Target, a MORN repeat protein from Bacillota: MNYWAWGGKYVGRRSGDYLYSSDGNPLGVFYDDELYDFSGKYIGEIRNRNRIIVNKSHKNKRKSGRCKPCGKCGLSYCDYVGYAMLCGYEDFNLE

Starting binder, an 85-residue minibinder: SRKFLEKEIEELEKEDVPEKDKKSYNQLISVLKNIVKEIGKGGSEKEAKEIVKDRIENLKDAIKFGGPKKAYEEAIKILEKYLNQ

Predicted starting complex, target first:
């Protein structure tokens, strides 16, 4: 399943519980609708089907760290048009 | 069919939009140009139509979340016309 940021930028694809970038690099792990990096830091959550957004009130959430999976072949899609930003949220950033 | 979309994009670029809508409108134009570019890479017509269907759903959701309704509905009509070719 493919994901875009709330602002429309293509993020990557989910395979199992892992999210992979357009370059095939592992970005993080899904726990339900929440996304964590491999150190266990909250980095975003799913909203409106296939969009990733950051809830500011969740930025201190943590999980146990996890080992990175092997990378995959790259795959990219065109950006979406973005949505207007919600109060209390900020856009997902791949930096 | 790609030429059809290119002509429609040129018409959208000529529209004068309110300042509040310019960011979303410019993003729309960029997305449409990228769809045309992907179709031009010689992907299958089936894949091209699936991408277009997905982008129509994105535009419908963007209207729901406060995008420029008139411009996005016009873009949806253009993309639906492409699907029927």
């Amino acid at each position: 399943m493919n994901y875009w940021a709330w602002g429309g930028k293509y993020v990557g694809r989910r395979s199992g519980d892992y999210l992979y970038s357009s370059d095939g690099n592992p970005l993080g792990v899904f726990y339900d609708d929440e996304l964590y990096d491999f150190s266990g830091k909250y980095i975003g959550e799913i909203r409106n089907r296939n969009r990733i957004i950051v809830n500011k009130s969740h930025k201190n959430k943590r999980k146990s760290g996890r080992c990175k999976p092997c990378g995959k072949c790259g795959l990219s899609y065109c950006d979406y048009v973005g949505y207007a930003m919600l109060c209390g949220y900020e856009d997902f950033n791949l930096e | 069919s790609r030429k059809f979309l290119e002509k429609e994009i040129e018409e959208l670029e000529k529209e004068d939009v309110p300042e509040k809508d310019k960011k979303s409108y410019n993003q729309l134009i960029s997305v449409l140009k990228n769809i045309v570019k992907e179709i031009g890479k010689g992907g299958s017509e089936k894949e091209a139509k699936e991408i277009v269907k997905d982008r129509i759903e994105n535009l419908k959701d963007a209207i729901k979340f406060g995008g420029p309704k008139k411009a996005y509905e016009e873009a949806i009509k253009i993309l639906e016309k492409y699907l029927n070719q």

The target site is mostly loops: Trp6 and Gly7, Asn48 to Asn50, and a largely hydrophobic stretch from Tyr77 to Leu86. Nearby strands supply Trp4, Arg47 and Arg51. The binder meets it mainly with helices 2 and 3.

All structures and binding effects here are computed, not measured. Each step mutates the baseline, meaning the best binder so far.

Q: Is predicted binding impaired by Glu38 to Met with Asn58 to Asp?

A: Yes, it's predicted to be impaired. Met38, on helix 2, adds target Tyr77 to its Cys78 contact. Asp58, on helix 3, trades a hydrogen bond to the target's Val81 backbone for one to Tyr83 and a salt bridge with Arg51. But binder Gln27 loses its hold on target Gly7, Val81 and Gly82, which may outweigh those gains. The baseline stands.

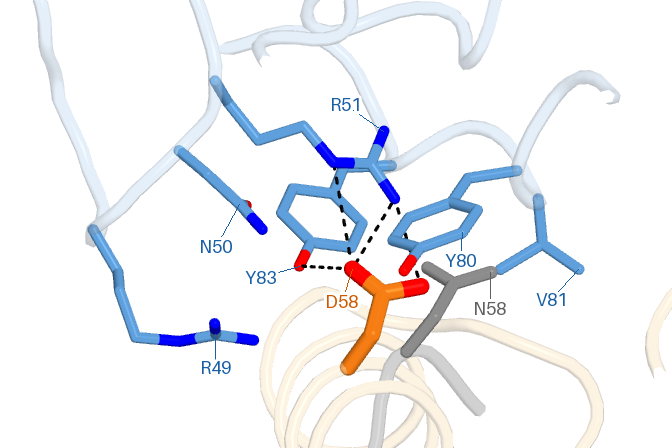
Asn58 to Asp near target Arg51, Tyr80 and Tyr83, with the old side chain gray, the new one orange and target residues blue. The close-ups each come from a single predicted structure, whose polar contacts are dashed; the text goes by what most predictions agree on, which may be fewer bonds.

Q: What's the verdict on Gln27 to Phe with Phe65 to Leu?

A: Very unfavourable, with much weaker predicted binding. No reliable bound structure emerges, so explanations are tentative. Phe27, on helix 2, cannot make glutamine's hydrogen bonds to the target backbone, and Leu65, on helix 3, removes a ring that rested against target Trp6, Asn48 and Tyr83. Neither is kept.

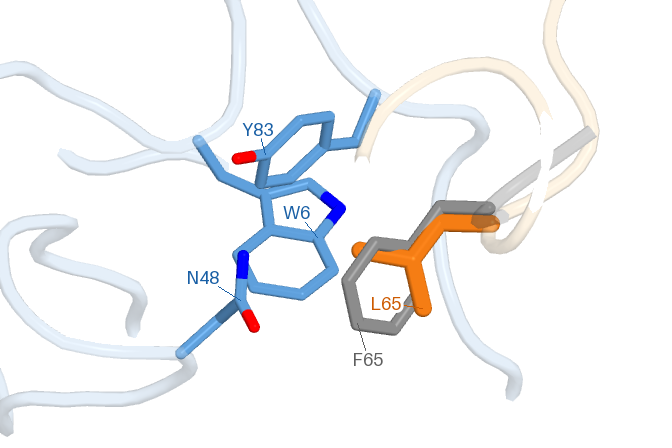
Phe65 to Leu beside target Trp6, Asn48 and Tyr83.

Q: Say whether combining Glu38 to Met, Arg55 to Phe and Phe65 to Tyr raises predicted binding.

A: It does, and all three enter the baseline. Met38 again reaches target Tyr77. Phe55, on helix 3, gives up a hydrogen bond to the target's Cys78 backbone but lies against Tyr80 and Val81. Tyr65 keeps the old ring's contacts and adds target Leu86. Fuller coverage of the hydrophobic stretch plausibly helps, though no single mutation can take the credit.

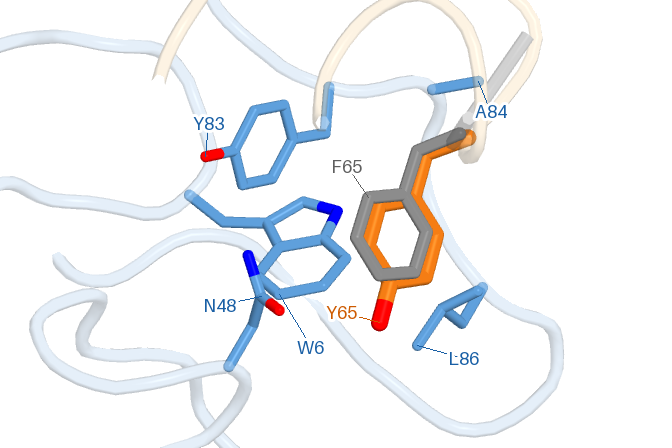
Phe65 to Tyr among target Trp6, Asn48, Tyr83 and Leu86.

Q: With Asn34 to Phe and Asn58 to Tyr, would the binder be expected to lose grip?

A: Yes, its predicted grip would loosen sharply, and its placement becomes uncertain. Asn34, on helix 2, only grazed target Cys78, while Asn58 sat against Tyr80 and bonded to the Val81 backbone. The new rings may be too bulky. Both are dropped.

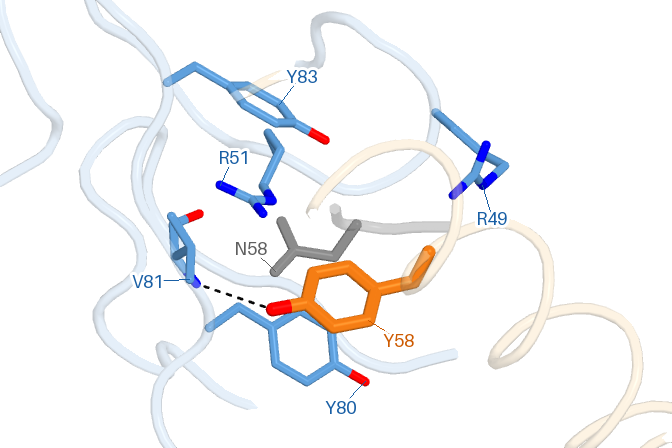
Asn58 to Tyr near target Arg51, Tyr80, Val81 and Tyr83.

Q: What happens to predicted affinity when Ser30 to Arg and Asn58 to Asp are introduced?

A: Predicted affinity rises, and both join the baseline. Position 30, on helix 2, has no lasting target contact before or after. Asp58 pairs with target Arg51 and hydrogen-bonds to Asn50 and Tyr83, while binder Glu57 gains a salt bridge to target Arg49. Acids should suit this positively charged patch. Yet Asp58 also appeared in the first step's weaker prediction, so its value may depend on its surroundings, or Arg30 may help indirectly.

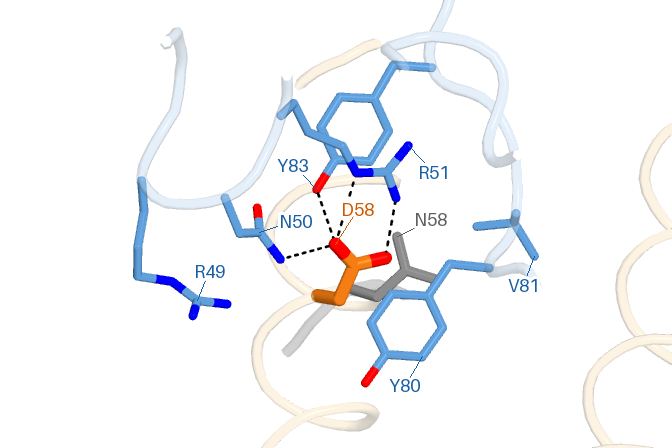
Asn58 to Asp beside target Arg49, Asn50, Arg51 and Tyr83.

Q: Quick sanity check on Gln27 to Leu with Val31 to Arg: gain, loss, or wash?

A: A large predicted loss, with no dependable binding arrangement. Leu27 cannot replace glutamine's hydrogen bond to the target's Gly82 backbone. Arg31 puts a long, charged chain where a compact helix 2 valine fitted against target Asp79, Tyr80 and Val81. Either could be responsible, and the baseline stays.

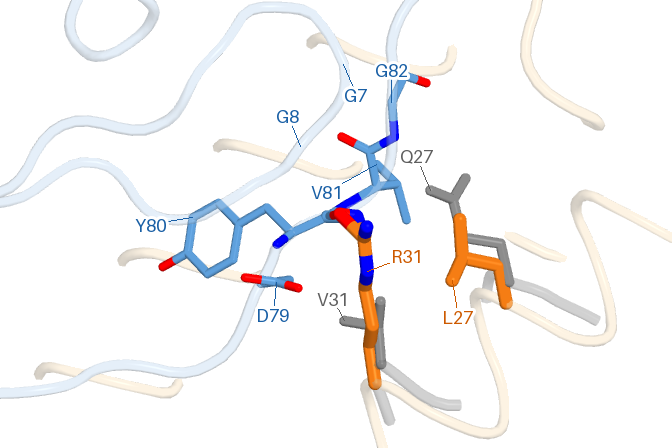
Val31 to Arg and Gln27 to Leu along target Asp79 to Gly82.

Q: Do Met38 to Glu and Asp58 to Asn impair modelled binding?

A: Yes, modelled binding weakens, so both reversions are discarded. Glu38 loses target Tyr77. Neutral Asn58 returns to the target's Val81 backbone, giving up Asn50, Arg51 and Tyr83, and binder Glu57 lets go of target Arg49. Met38 and Asp58 together thus help this baseline, although they hurt the starting design's prediction.

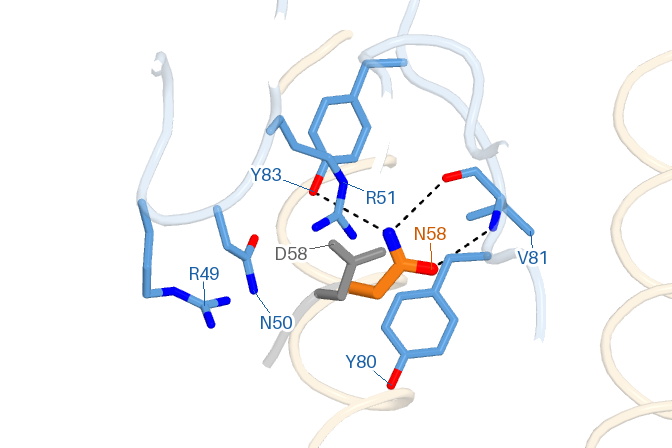
Asp58 to Asn near target Asn50, Arg51, Val81 and Tyr83.

Q: What's the verdict on Asp58 to Thr, Asp61 to Ser and Ala62 to Leu, all on helix 3?

A: Strongly unfavourable for predicted binding. Thr58 retains only the contact with target Tyr80, and Ser61 switches from target Asn48 to Tyr83. Leu62 adds target Val81, but binder Leu28 and Val31 lose it. The missing charge at 58 and crowding at 62 are both plausible causes. None is kept.

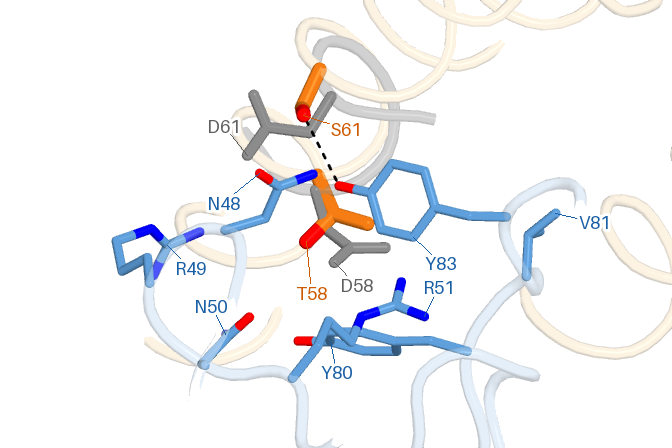
Asp58 to Thr and Asp61 to Ser near target Asn48, Arg51, Tyr80 and Tyr83.

Q: Say whether Gln27 to Ile with Phe55 to His raises computed binding.

A: It doesn't; computed binding drops steeply, and the complex can't be modelled with confidence. Ile27 has no side-chain group to bond with the target's Gly82 backbone, and His55 offers a smaller, more polar ring where phenylalanine met target Tyr80. Either may matter. The baseline holds.

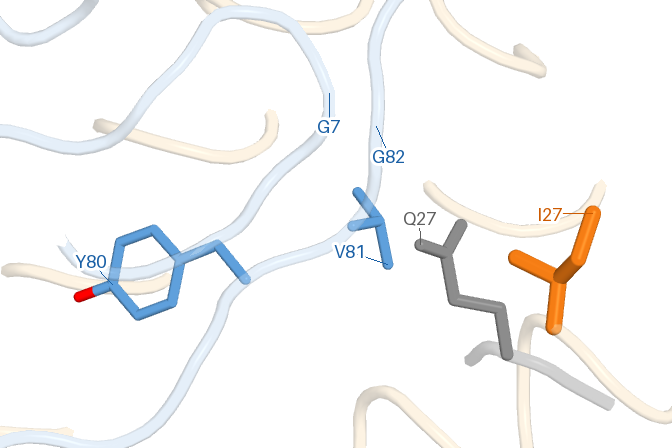
Gln27 to Ile, overlaid on the baseline's pose, near target Gly7, Val81 and Gly82.

Q: If Met38 to Glu and Tyr65 to Asn were made, would the modelled grip loosen?

A: Yes, the modelled grip would loosen. Glu38 still touches target Tyr77 and Cys78, though with a charged side chain. Asn65 keeps target Trp6 and Tyr83 and hydrogen-bonds to Asn48, but loses Leu86 and the backbone bond to Ala84. Both sites may prefer more hydrophobic surface, and the baseline remains.

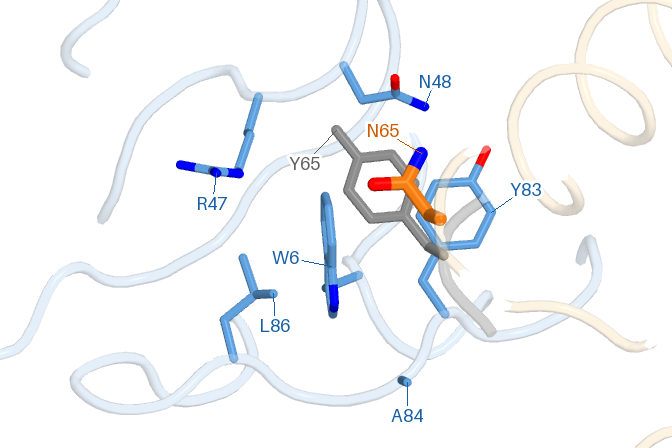
Tyr65 to Asn among target Trp6, Asn48, Tyr83, Ala84 and Leu86.

Q: What happens to computed affinity with Leu28 to Asn, Asp54 to Asn and Glu57 to Ala?

A: Computed affinity falls. Asn28, on helix 2, still touches target Val81. On helix 3, both salt bridges to target Arg49 disappear, as does Asp54's hydrogen bond to Tyr80. Losing these acids is the likeliest explanation, though the mutations aren't tested separately. None carries forward.

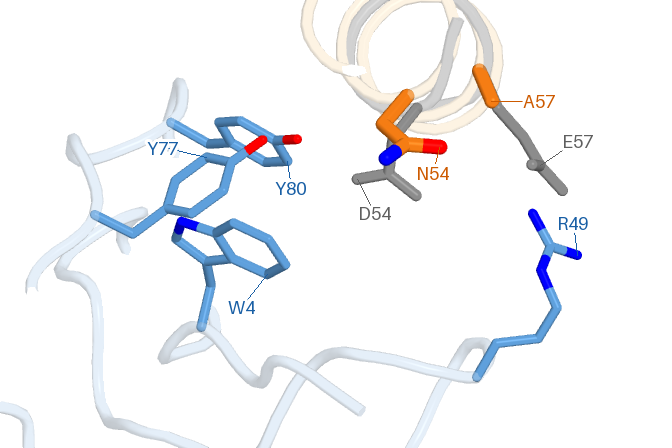
Asp54 to Asn and Glu57 to Ala near target Arg49, Tyr77 and Tyr80.

Q: Gain, loss, or wash for Asp58 to Asn, Ala62 to Ile and Tyr65 to Met?

A: A heavy predicted loss. Asn58 gives up target Asn50 and Arg51, and Met65 loses Asn48, Ala84 and Leu86. Ile62 reaches target Val81, but binder Gln27 loses its bond to target Gly82, perhaps because the added bulk shifts the fit. The baseline is retained.

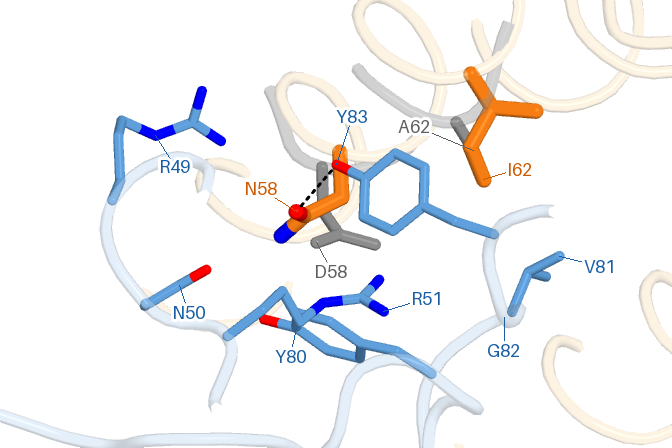
Asp58 to Asn and Ala62 to Ile near target Arg51, Val81, Gly82 and Tyr83.

Q: Is predicted binding impaired by Ile51 to Phe, Asp58 to Glu and Asp61 to Phe?

A: Yes, predicted binding declines despite new contacts. Binder Phe51, on helix 3, covers target Tyr77, Cys78 and Tyr80, which isoleucine brushed at most. Glu58 bridges target Arg49 and Arg51, and Phe61 touches Asn48, Arg49 and Tyr83. However, binder Leu28 and Val31 lose target Val81, suggesting that the larger side chains displace helix 2. All are dropped.

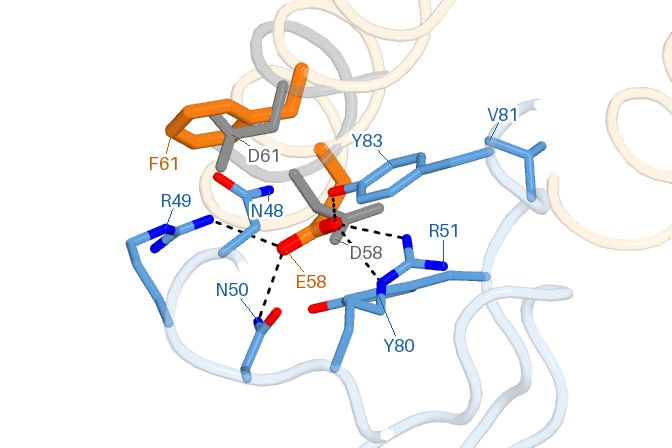
Asp58 to Glu and Asp61 to Phe beside target Asn48, Arg49, Arg51 and Tyr83.

Q: What's the verdict on Asp54 to Met, Leu59 to Trp and Tyr65 to Glu?

A: Very unfavourable: predicted binding is far weaker, with no trustworthy structure. Met54 cannot form a salt bridge with target Arg49, Trp59 may overfill leucine's place on helix 3 beside target Val81, and Glu65 swaps a ring for a charge near target Trp6 and Leu86. The baseline stays.

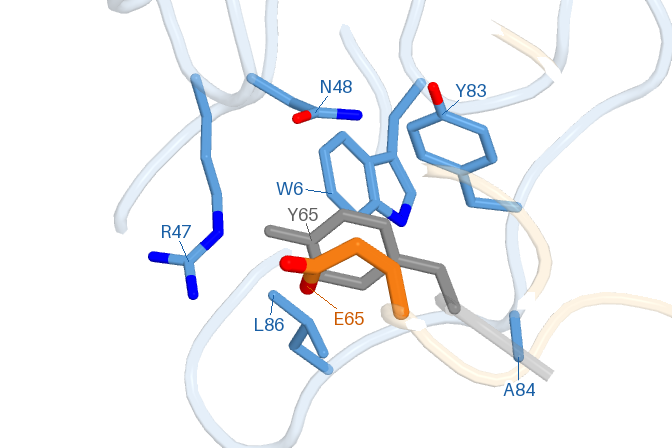
Tyr65 to Glu near target Trp6, Tyr83 and Leu86.

Q: Say whether Gly43 to Tyr with Asp61 to Ser raises predicted binding.

A: It does, and both enter the baseline. Position 43, in a binder loop, makes no persistent target contact either way. Ser61 keeps the hydrogen bond to target Asn48 and now rests against Tyr83, while binder Ile35 gains target Tyr80. These modest changes don't clearly explain the result. Ser61 also featured in an earlier large predicted loss, where its companion mutations may have been the cause.

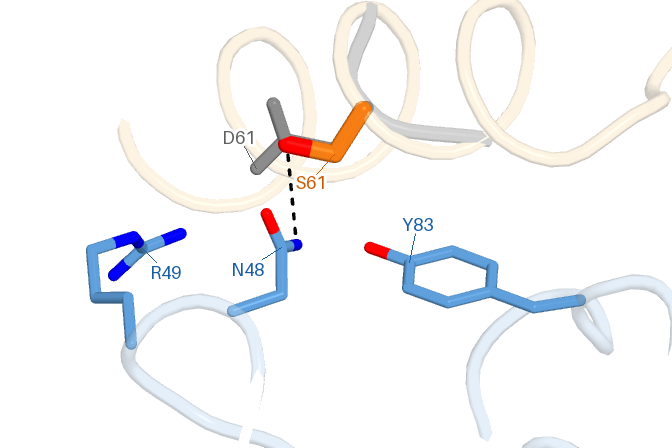
Asp61 to Ser beside target Asn48, Arg49 and Tyr83.

Q: Would Glu57 to Tyr, Asp58 to Ile and Ala62 to Phe be expected to cost the binder its grip?

A: Yes, its predicted grip would loosen greatly, leaving the bound arrangement unresolved. The acids facing target Arg49 and Arg51 become uncharged, and a large ring replaces the alanine against target Tyr83. Lost charge pairing and crowding could both contribute. None is kept.

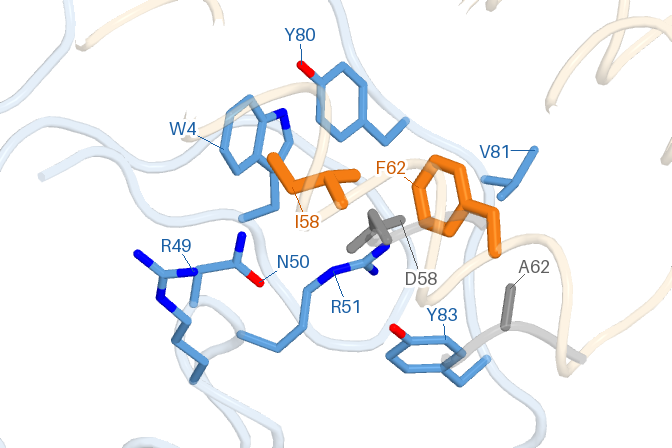
Asp58 to Ile and Ala62 to Phe near target Arg51, Tyr80, Val81 and Tyr83.

The best design overall carries Ser30 to Arg, Glu38 to Met, Gly43 to Tyr, Arg55 to Phe, Asn58 to Asp, Asp61 to Ser and Phe65 to Tyr. Its interface is confidently modelled, and it is predicted to bind far better than the starting binder.

Its sequence: SRKFLEKEIEELEKEDVPEKDKKSYNQLIRVLKNIVKMIGKGYSEKEAKEIVKDFIEDLKSAIKYGGPKKAYEEAIKILEKYLNQ

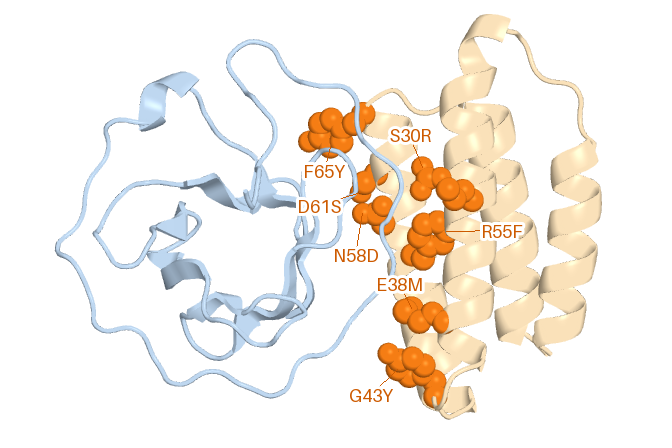
The whole final complex, with the target pale blue, the binder pale orange and side chains that differ from the start as orange spheres.

For this target, the predictions favour hydrophobic cover over its Tyr77 to Val81 stretch, supplied by binder Leu28, Val31, Ile35, Met38, Phe55 and Leu59. They favour acids at binder positions 54, 57 and 58, facing target Arg49 and Arg51, with Asp58 also bonding to Asn50 and Tyr83 in the right surroundings. They also favour glutamine at 27 for the target backbone, small residues at 61 and 62 against target Tyr83, and tyrosine at 65 between target Trp6 and Leu86.

Since the mutations come in groups, the cautions are inferences too: avoid hydrophobic replacements for Gln27, neutralising the acids at 54, 57 and 58, removing the ring at 65, or adding bulk at 58, 59 and 62, especially if it costs helix 2 its hold on target Val81.